User: The target is a DUF7053 domain-containing protein from Atheliaceae, possibly just one domain of it, and the binder is a nanobody.

Target: MSFLYSTHAVQKRTLLPAGTTRETALAALHNHRLLIKLNPLVVSCDPISDSACGSTRCYDIEDRIYLLPGKLWPSAVRYTGDFTDEVDGVRVVTHAPMGFEGRAKWSVEEVEGALAIVEDATLRCPVFLMPFIKATSKSSHDKMHASLTEKIEKQEVHD

Starting nanobody: QVQLVESGGGLVQAGDSLRLSCAASGLTLSSSVNGWFRQAPGREREFVASISTSGTTTYGTDSVKGRFAISRDNAKNTMYLQMNSLKPEDTAVYYCAAVFLGSGFVAKEYWGQGTQVTVSS

Predicted starting complex, target first:
Amino acid sequence: MSFLYSTHAVQKRTLLPAGTTRETALAALHNHRLLIKLNPLVVSCDPISDSACGSTRCYDIEDRIYLLPGKLWPSAVRYTGDFTDEVDGVRVVTHAPMGFEGRAKWSVEEVEGALAIVEDATLRCPVFLMPFIKATSKSSHDKMHASLTEKIEKQEVHD
Amino acid sequence: QVQLVESGGGLVQAGDSLRLSCAASGLTLSSSVNGWFRQAPGREREFVASISTSGTTTYGTDSVKGRFAISRDNAKNTMYLQMNSLKPEDTAVYYCAAVFLGSGFVAKEYWGQGTQVTVSS
């Protein structure tokens, strides 16, 4: 089955609370399981061996979705995420069914004495899904940034 | 069990209209992105039209936009494709689909079996 594909881009910057250290922020971005579980639908994430180069780690991830309202008729979706740590953050490549491909760079940035988390991301998906993706993109990324910031603030950044 | 069943296809002449139906059971169409696709012999399946959970519609090409209209009746759990001013190039098997998006980047897709539309000149 083939589709026409298109790409949606997101760039979001989120200020971290005063007093946050760069070390704590980077620890969060280098904690791959923490990042994966920012998606509340995730029910498992298991490392896959085979990173042949450097600091890339691959994970097999499973989400639970529902086919009926009210969290009824659960179903599973499996996808992969490849995480490559960098000095200032992490790069992530995600592959999911229907040819979805996500690419993201998360980084810690200092602006005027404050730290921020910066996300630069693209999602390639079938074109007929793009209106839905665009309609939900802001809310989804806002929730991820809020959850990540909360973990950093509470220093819950290590396994 | 999840099932999507298309109906309403057939043989028509150029300029005619047809309405396709897609009845769903085992899932709620309004909780998913719904779409119509078509596949002509020797060609890849192509996107025709979609309707989002909120009712926003999208069409695959300008020639389809303006001739075809997608709609959904939530009470009947059925979606439709109204096809007007049909042309021989619209000849294809038409498939309906329902696609559930979890976190906005993860999908589970369900497809119907297809209904044949043939437009003679």
């Amino acid at each position: 089955m083939s589709f026409l594909y298109s790409t949606h881009a997101v760039q979001k910057r989120t200020l971290l609370p005063a007093g946050t250290t760069r070390e704590t922020a980077l620890a969060a971005l280098h904690n791959h399981r923490l990042l994966i579980k920012l998606n509340p639908l995730v029910v498992s994430c298991d490392p896959i061996s085979d990173s042949a180069c450097g600091s890339t780690r691959c994970y097999d991830i499973e989400d639970r979705i529902y086919l009926l309202p009210g969290k009824l008729w659960p179903s599973a979706v499996r996808y992969t995420g490849d995480f490559t740590d960098e000095v200032d953050g992490v790069r992530v490549v995600t592959h999911a069914p229907m040819g979805f491909e996500g690419r993201a760079k998360w980084s810690v940035e200092e602006v005027e004495g404050a730290l921020a988390i910066v996300e630069d991301a693209t999602l390639r998906c079938p074109v007929f899904l793009m209106p839905f993706i665009k309609a939900t993109s802001k809310s989804s990324h806002d929730k991820m940034h809020a959850s990540l910031t909360e973990k950093i603030e509470k220093q819950e950044v290590h396994d | 069990q999840v099932q999507l069943v298309e109906s309403g296809g057939g043989l028509v002449q150029a300029g005619d209209s047809l309405r396709l139906s897609c009845a769903a059971s085992g899932l709620t169409l309004s909780s998913s992105v719904n779409g119509w696709f078509r596949q002509a012999p020797g060609r890849e399946r192509e996107f025709v039209a979609s309707i989002s959970t909120s009712g926003t519609t999208t069409y695959g090409t300008d020639s389809v936009k303006g001739r075809f209209a997608i709609s959904r009746d939530n009470a009947k759990n059925t979606m439709y494709l109204q096809m007007n001013s049909l042309k021989p190039e619209d000849t294809a098997v038409y498939y309906c689909a329902a696609v559930f998006l979890g976190s906005g980047f993860v999908a589970k897709e369900y497809w119907g079996q297809g209904t044949q539309v043939t437009v003679s000149s």

What is the site like?

Reply: It is largely hydrophobic. The target's helices supply F128, L129, F132 and I133, its strands I65, V77, Y79, F100 and L123, and its loops L67 and M98. The nanobody, numbered sequentially here, meets them mainly through CDR3. All structures and binding effects that follow come from computation, not experiment.

User: The first step is G102A/G104V/F105Y, in the binder's CDR3. What happens?

Reply: G102 starts out grazing target L41 and I65, and G104 target L123 and I133, while F105 rests against target Y79, T94 and L123. The variant is a better predicted binder and becomes the running best. A102 reaches target V77, V104 meets S140, and Y105 keeps L123 while hydrogen-bonding to H141. Replacing glycines may fill space and stiffen the loop, but no mutation can be credited alone.

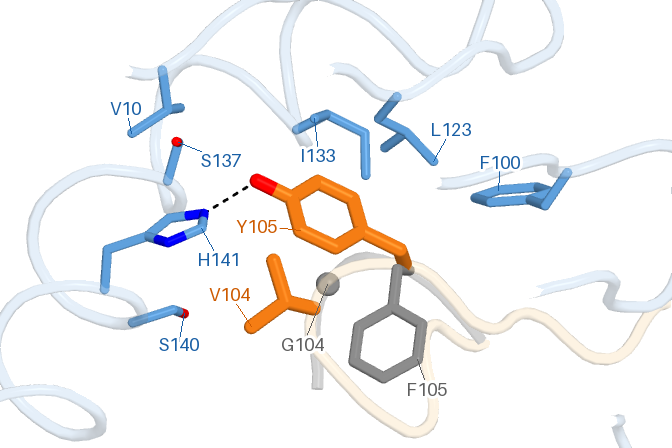
F105Y/G104V near target L123, S140 and H141, with old side chains gray, new ones orange and target residues blue. Only one of the repeated predictions is pictured each time, with dashes for its possible hydrogen bonds; a bond that most other predictions lack is treated as absent in the text.

User: What about G26D/S50N/L101I?

Reply: G26 in CDR1 brushes target L67, L68 and W73, S50 in CDR2 touches target F128, and L101 in CDR3 lies against target F132 and I133. Predicted binding is about the same, so the running best stays. D26 meets target W73 and N50 hydrogen-bonds to the F128 backbone, but I101 loses I133. Gains and losses may cancel.

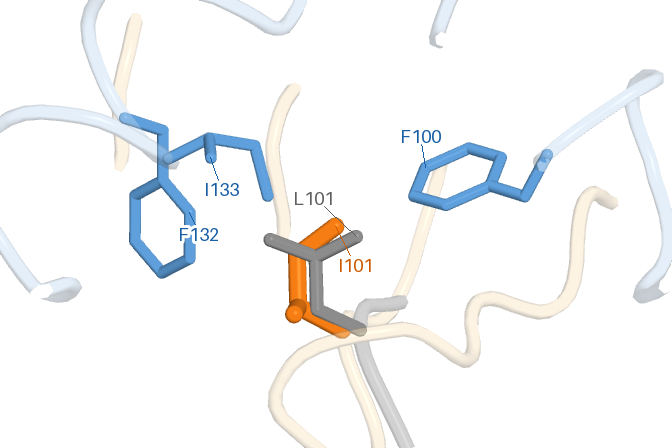
L101I beside target F100, F132 and I133.

User: How does L27F/T53S/Y105K fare?

Reply: L27 in CDR1 contacts target L67, T53 in CDR2 grazes target F132, and Y105 engages target L123 and H141. This is a much poorer predicted binder and is dropped. It has no reliable modelled placement, so the cause is uncertain, though lysine's charge may suit the surroundings of target L123 badly.

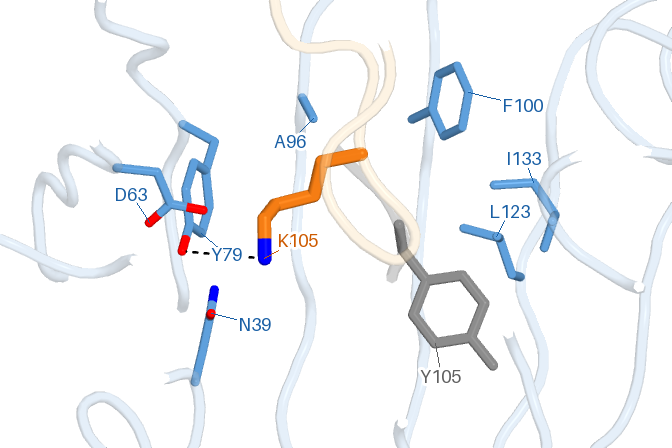
Y105K with target Y79, F100 and L123.

User: And F100L/V106M/A107I, all in CDR3?

Reply: Binder F100 touches target L67, V106 sits against target V77, Y79 and A96, and A107 meets the target's own F100. The variant is expected to be a much weaker binder and is set aside. Its contacts cannot be assigned, but larger side chains at 106 and 107 could crowd the target's strands.

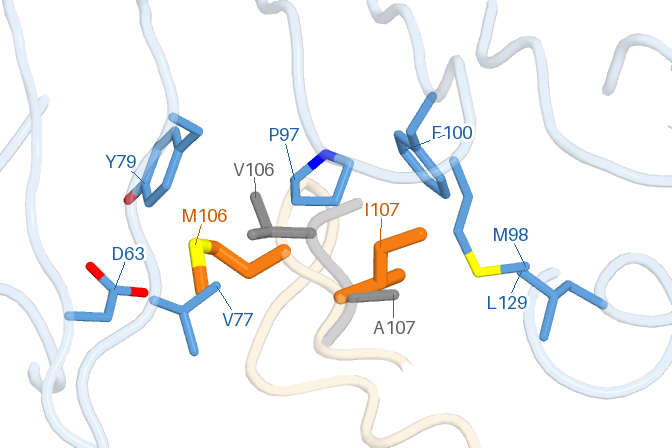
V106M/A107I near target V77, Y79, M98 and F100.

User: What does T28I/V106L/A107W do?

Reply: T28 in CDR1 shares a backbone hydrogen bond with target L67, and V106 and A107 sit as just described. A much poorer predicted binder results, without a dependable pose, and it is discarded. Again 106 and 107 grow together, which fits crowding without proving it.

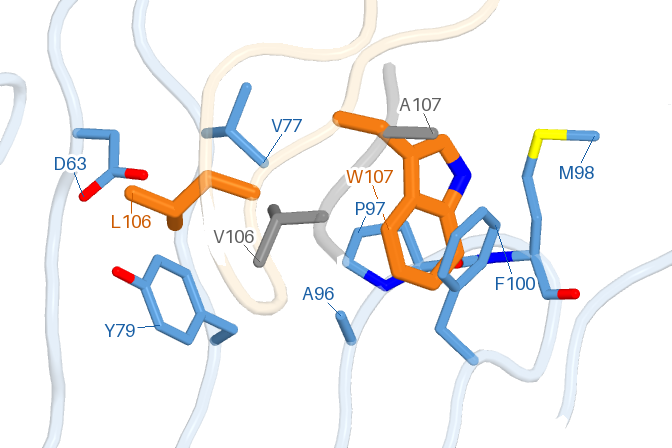
V106L/A107W laid onto the earlier design's pose, near target V77, Y79 and F100.

User: How about V99M/F100I/K108G?

Reply: In CDR3, V99 nestles among target M98, F128 and L129, binder F100 touches target L67, and K108 lies along target I65 and V77. This variant is expected to be a much weaker binder and is not kept. No clear pose emerges. Methionine may overfill valine's space, or glycine may cost the packing that lysine provides.

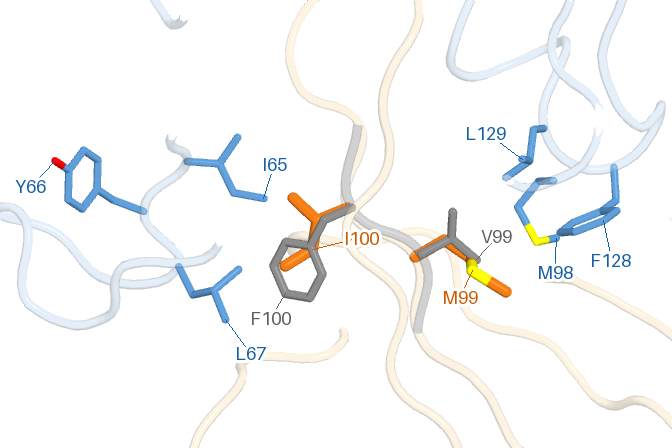
V99M/F100I with target L67, M98, F128 and L129.

User: What happens with L27R alone?

Reply: L27 lies against target L67. The mutation makes a much poorer predicted binder, so leucine stays. The complex cannot be modelled with confidence, but a long, charged side chain plausibly disrupts either that hydrophobic contact or the shape of CDR1.

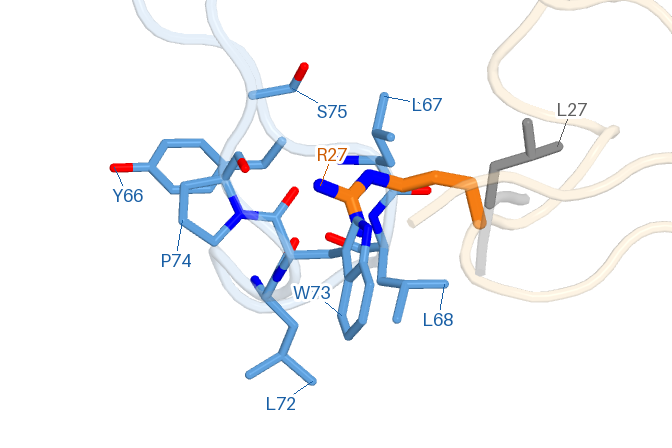
L27R laid onto the earlier design's pose, near target L67, L68 and W73.

User: And T58N, in CDR2?

Reply: T58 only skims target P131. The variant is expected to be a stronger binder and becomes the running best. N58 still just skims P131, while binder Y105 gains contact with target G102 and binder S50 loses its packing against F128. These shifts do not explain the gain.

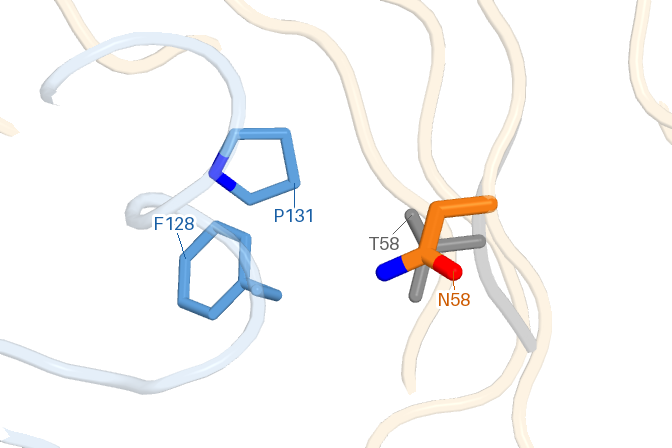
T58N beside target F128 and P131.

User: What does L101Q do?

Reply: L101 rests on the target's helical F132 and I133. With glutamine, the design is a much poorer predicted binder and is dropped. Q101 keeps F132 and hydrogen-bonds to target T136, but loses I133. Although neighbouring binder residues gain contacts, a polar amide probably compensates badly for lost hydrophobic packing.

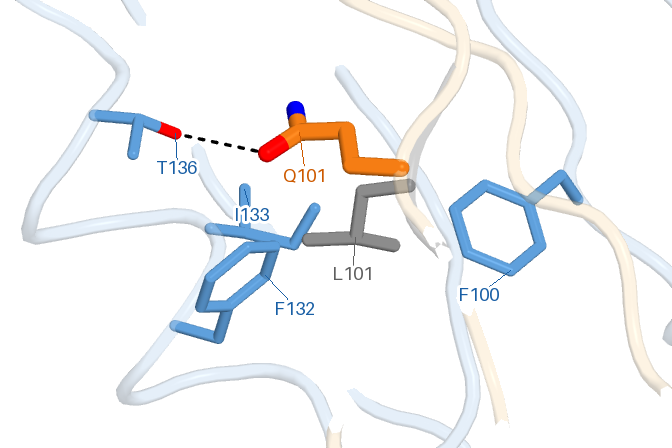
L101Q with target F132, I133 and T136.

User: What does L101F do?

Reply: The starting point is again leucine against target F132 and I133. This is a much better predicted binder and the new running best. F101 keeps both contacts and adds target F100 and L129, while binder A102 meets target D63. The larger aromatic ring appears to fill this hydrophobic pocket more completely.

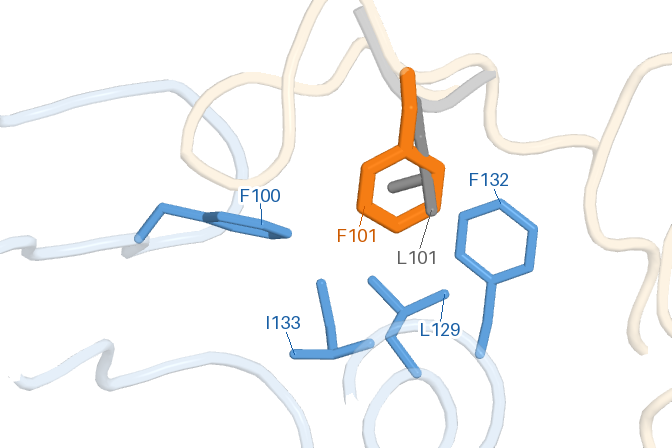
L101F among target F100, L129, F132 and I133.

User: How does S103T fare?

Reply: S103, in CDR3, now only brushes target N39. The variant is expected to bind about equally well, and serine stays. T103 lightly touches target N39 and S140, so its extra methyl group probably finds little to bury.

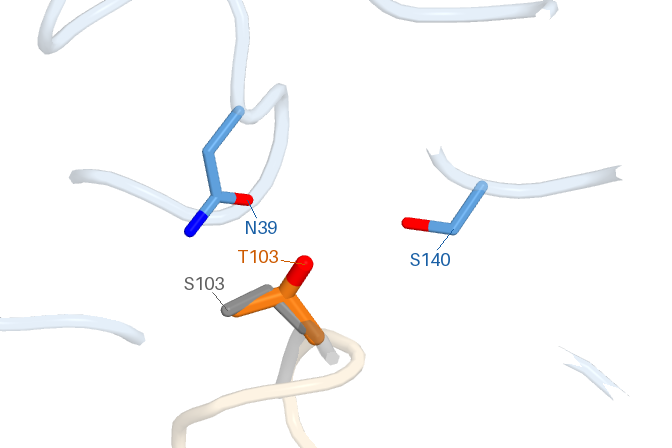
S103T near target N39 and S140.

User: What about V99A/A102T/Y110L?

Reply: V99 contacts target M98, F128 and L129, and A102 touches target D63. Y110, also in CDR3, lies against target L67 and hydrogen-bonds to S75. The result is a much poorer predicted binder, with no trustworthy pose, and is set aside. Alanine offers less packing, threonine adds branching and leucine lacks tyrosine's hydroxyl, and any of these could matter.

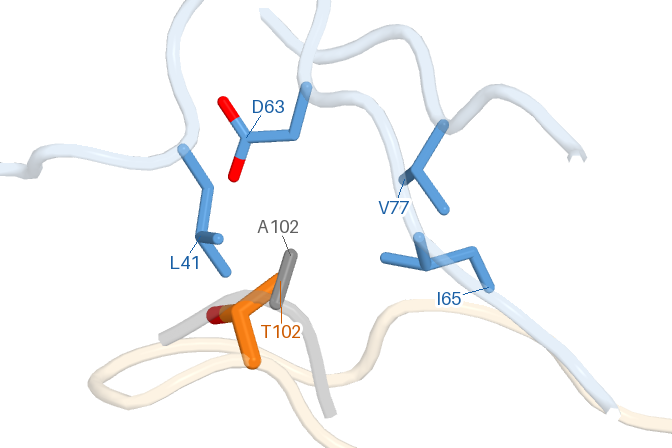
A102T with target L41, D63, I65 and V77.

User: And G26R/F100L/F101L?

Reply: G26 grazes target L67 and L68, binder F100 touches target L67, and F101 sits among target F100, L129, F132 and I133. Expected to be a much weaker binder, this variant is not kept. R26 reaches target W73 and L100 retains L67, but L101 holds only F132, and binder A102 loses D63. Undoing L101F is the likeliest cause, given its effect alone.

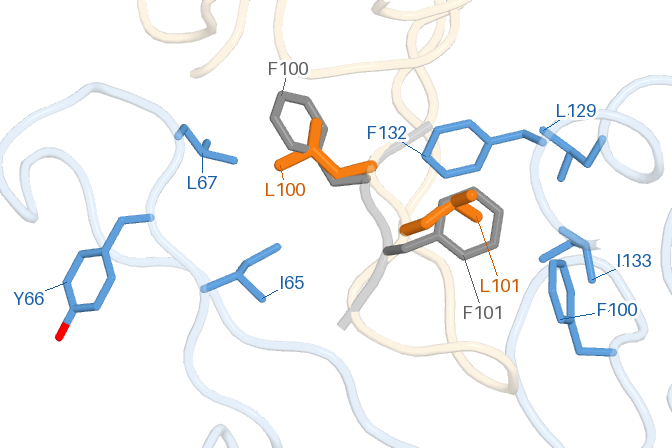
F100L/F101L near target L67, F100, L129, F132 and I133.

User: What happens with F100R/V104D/Y105P?

Reply: Binder F100 meets target L67, and V104 meets target S140. Y105 contacts target G102, L123 and H141 and now hydrogen-bonds to E119. This step gives a much poorer predicted binder, leaving the running best unchanged. Its placement is unresolved. New charges near hydrophobic surface could be costly, as could proline's constraint on the loop.

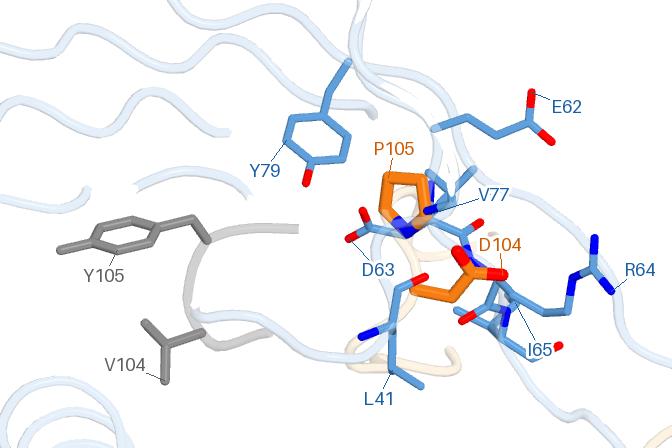
V104D/Y105P laid onto the earlier design's pose, near target D63, I65, V77 and Y79.

User: How about S52D/F100V/Y105D?

Reply: S52 in CDR2 has no consistent target contact, while binder F100 and Y105 sit as in the previous step. The variant is expected to be a stronger binder and becomes the running best. D52 meets target F132, V100 touches I65 as well as L67, and D105 keeps only L123. Elsewhere, binder T53 gains target F132, V104 gains I133, and K108 hydrogen-bonds to the A76 backbone, while V106 and A107 lose target A96 and F100, respectively. The loops may settle more favorably overall, but the mutations' contributions cannot be separated.

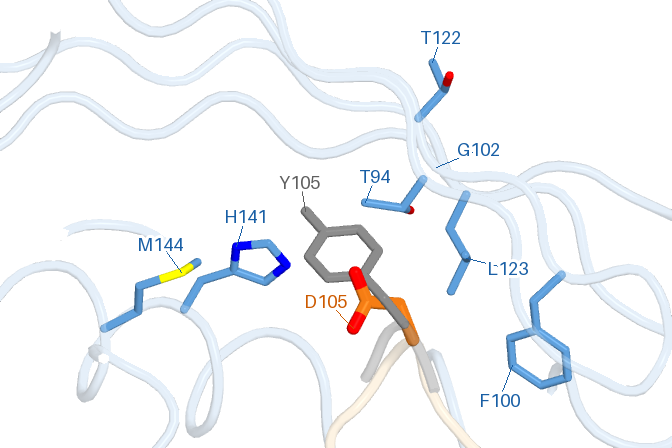
Y105D with target T94, G102, L123 and H141.

User: And S50A?

Reply: S50 makes only glancing contact with target F128. The variant is neither a better nor a poorer predicted binder, so serine stays. A50 touches F128 just as lightly, and binder N58 gains a hydrogen bond to that residue's backbone. The serine hydroxyl seems to matter little.

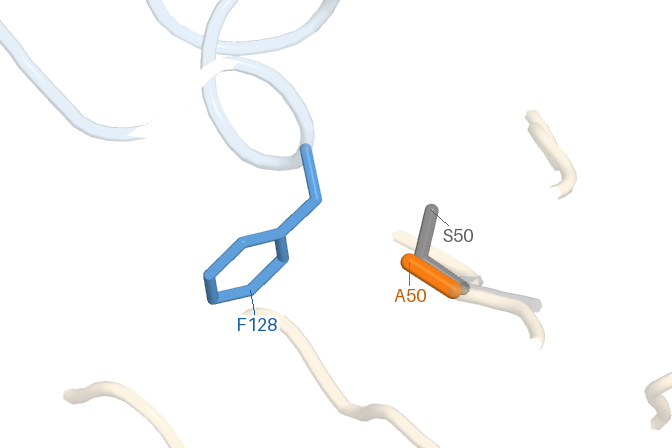
S50A beside target F128.

User: Which design is best overall?

Reply: It carries S52D/T58N/F100V/L101F/G102A/G104V/F105D relative to the start, and is a much better predicted binder with a confidently modelled interface.

Final nanobody: QVQLVESGGGLVQAGDSLRLSCAASGLTLSSSVNGWFRQAPGREREFVASIDTSGTTNYGTDSVKGRFAISRDNAKNTMYLQMNSLKPEDTAVYYCAAVVFASVDVAKEYWGQGTQVTVSS

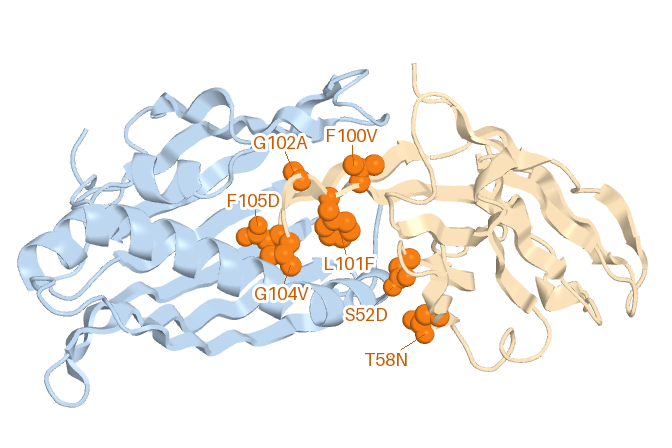
The whole final complex, with the target pale blue, the binder pale orange and side chains that differ from the start as orange spheres.

User: What does this target want from a binder?

Reply: The predictions favor a largely hydrophobic CDR3, most clearly with phenylalanine at 101 among target F100, L129, F132 and I133. Around it, compact valines serve at 99 against target M98, F128 and L129, at 100 against I65 and L67, at 104 against I133 and S140, and at 106 against V77 and Y79. Binder K108 adds packing and hydrogen bonds, Y110 covers target L67, and framework F37 and F47 cover target F128. Asparagine is favored over threonine at binder 58, for unclear reasons, and 105 need not be aromatic, since both tyrosine and aspartate appear in improved designs.

The predictions disfavor glutamine at 101, despite its hydrogen bond, and arginine in place of L27. Enlarging 106 and 107 together, resizing V99, or putting lysine or proline at 105 also looks risky, though that evidence comes only from combined mutations.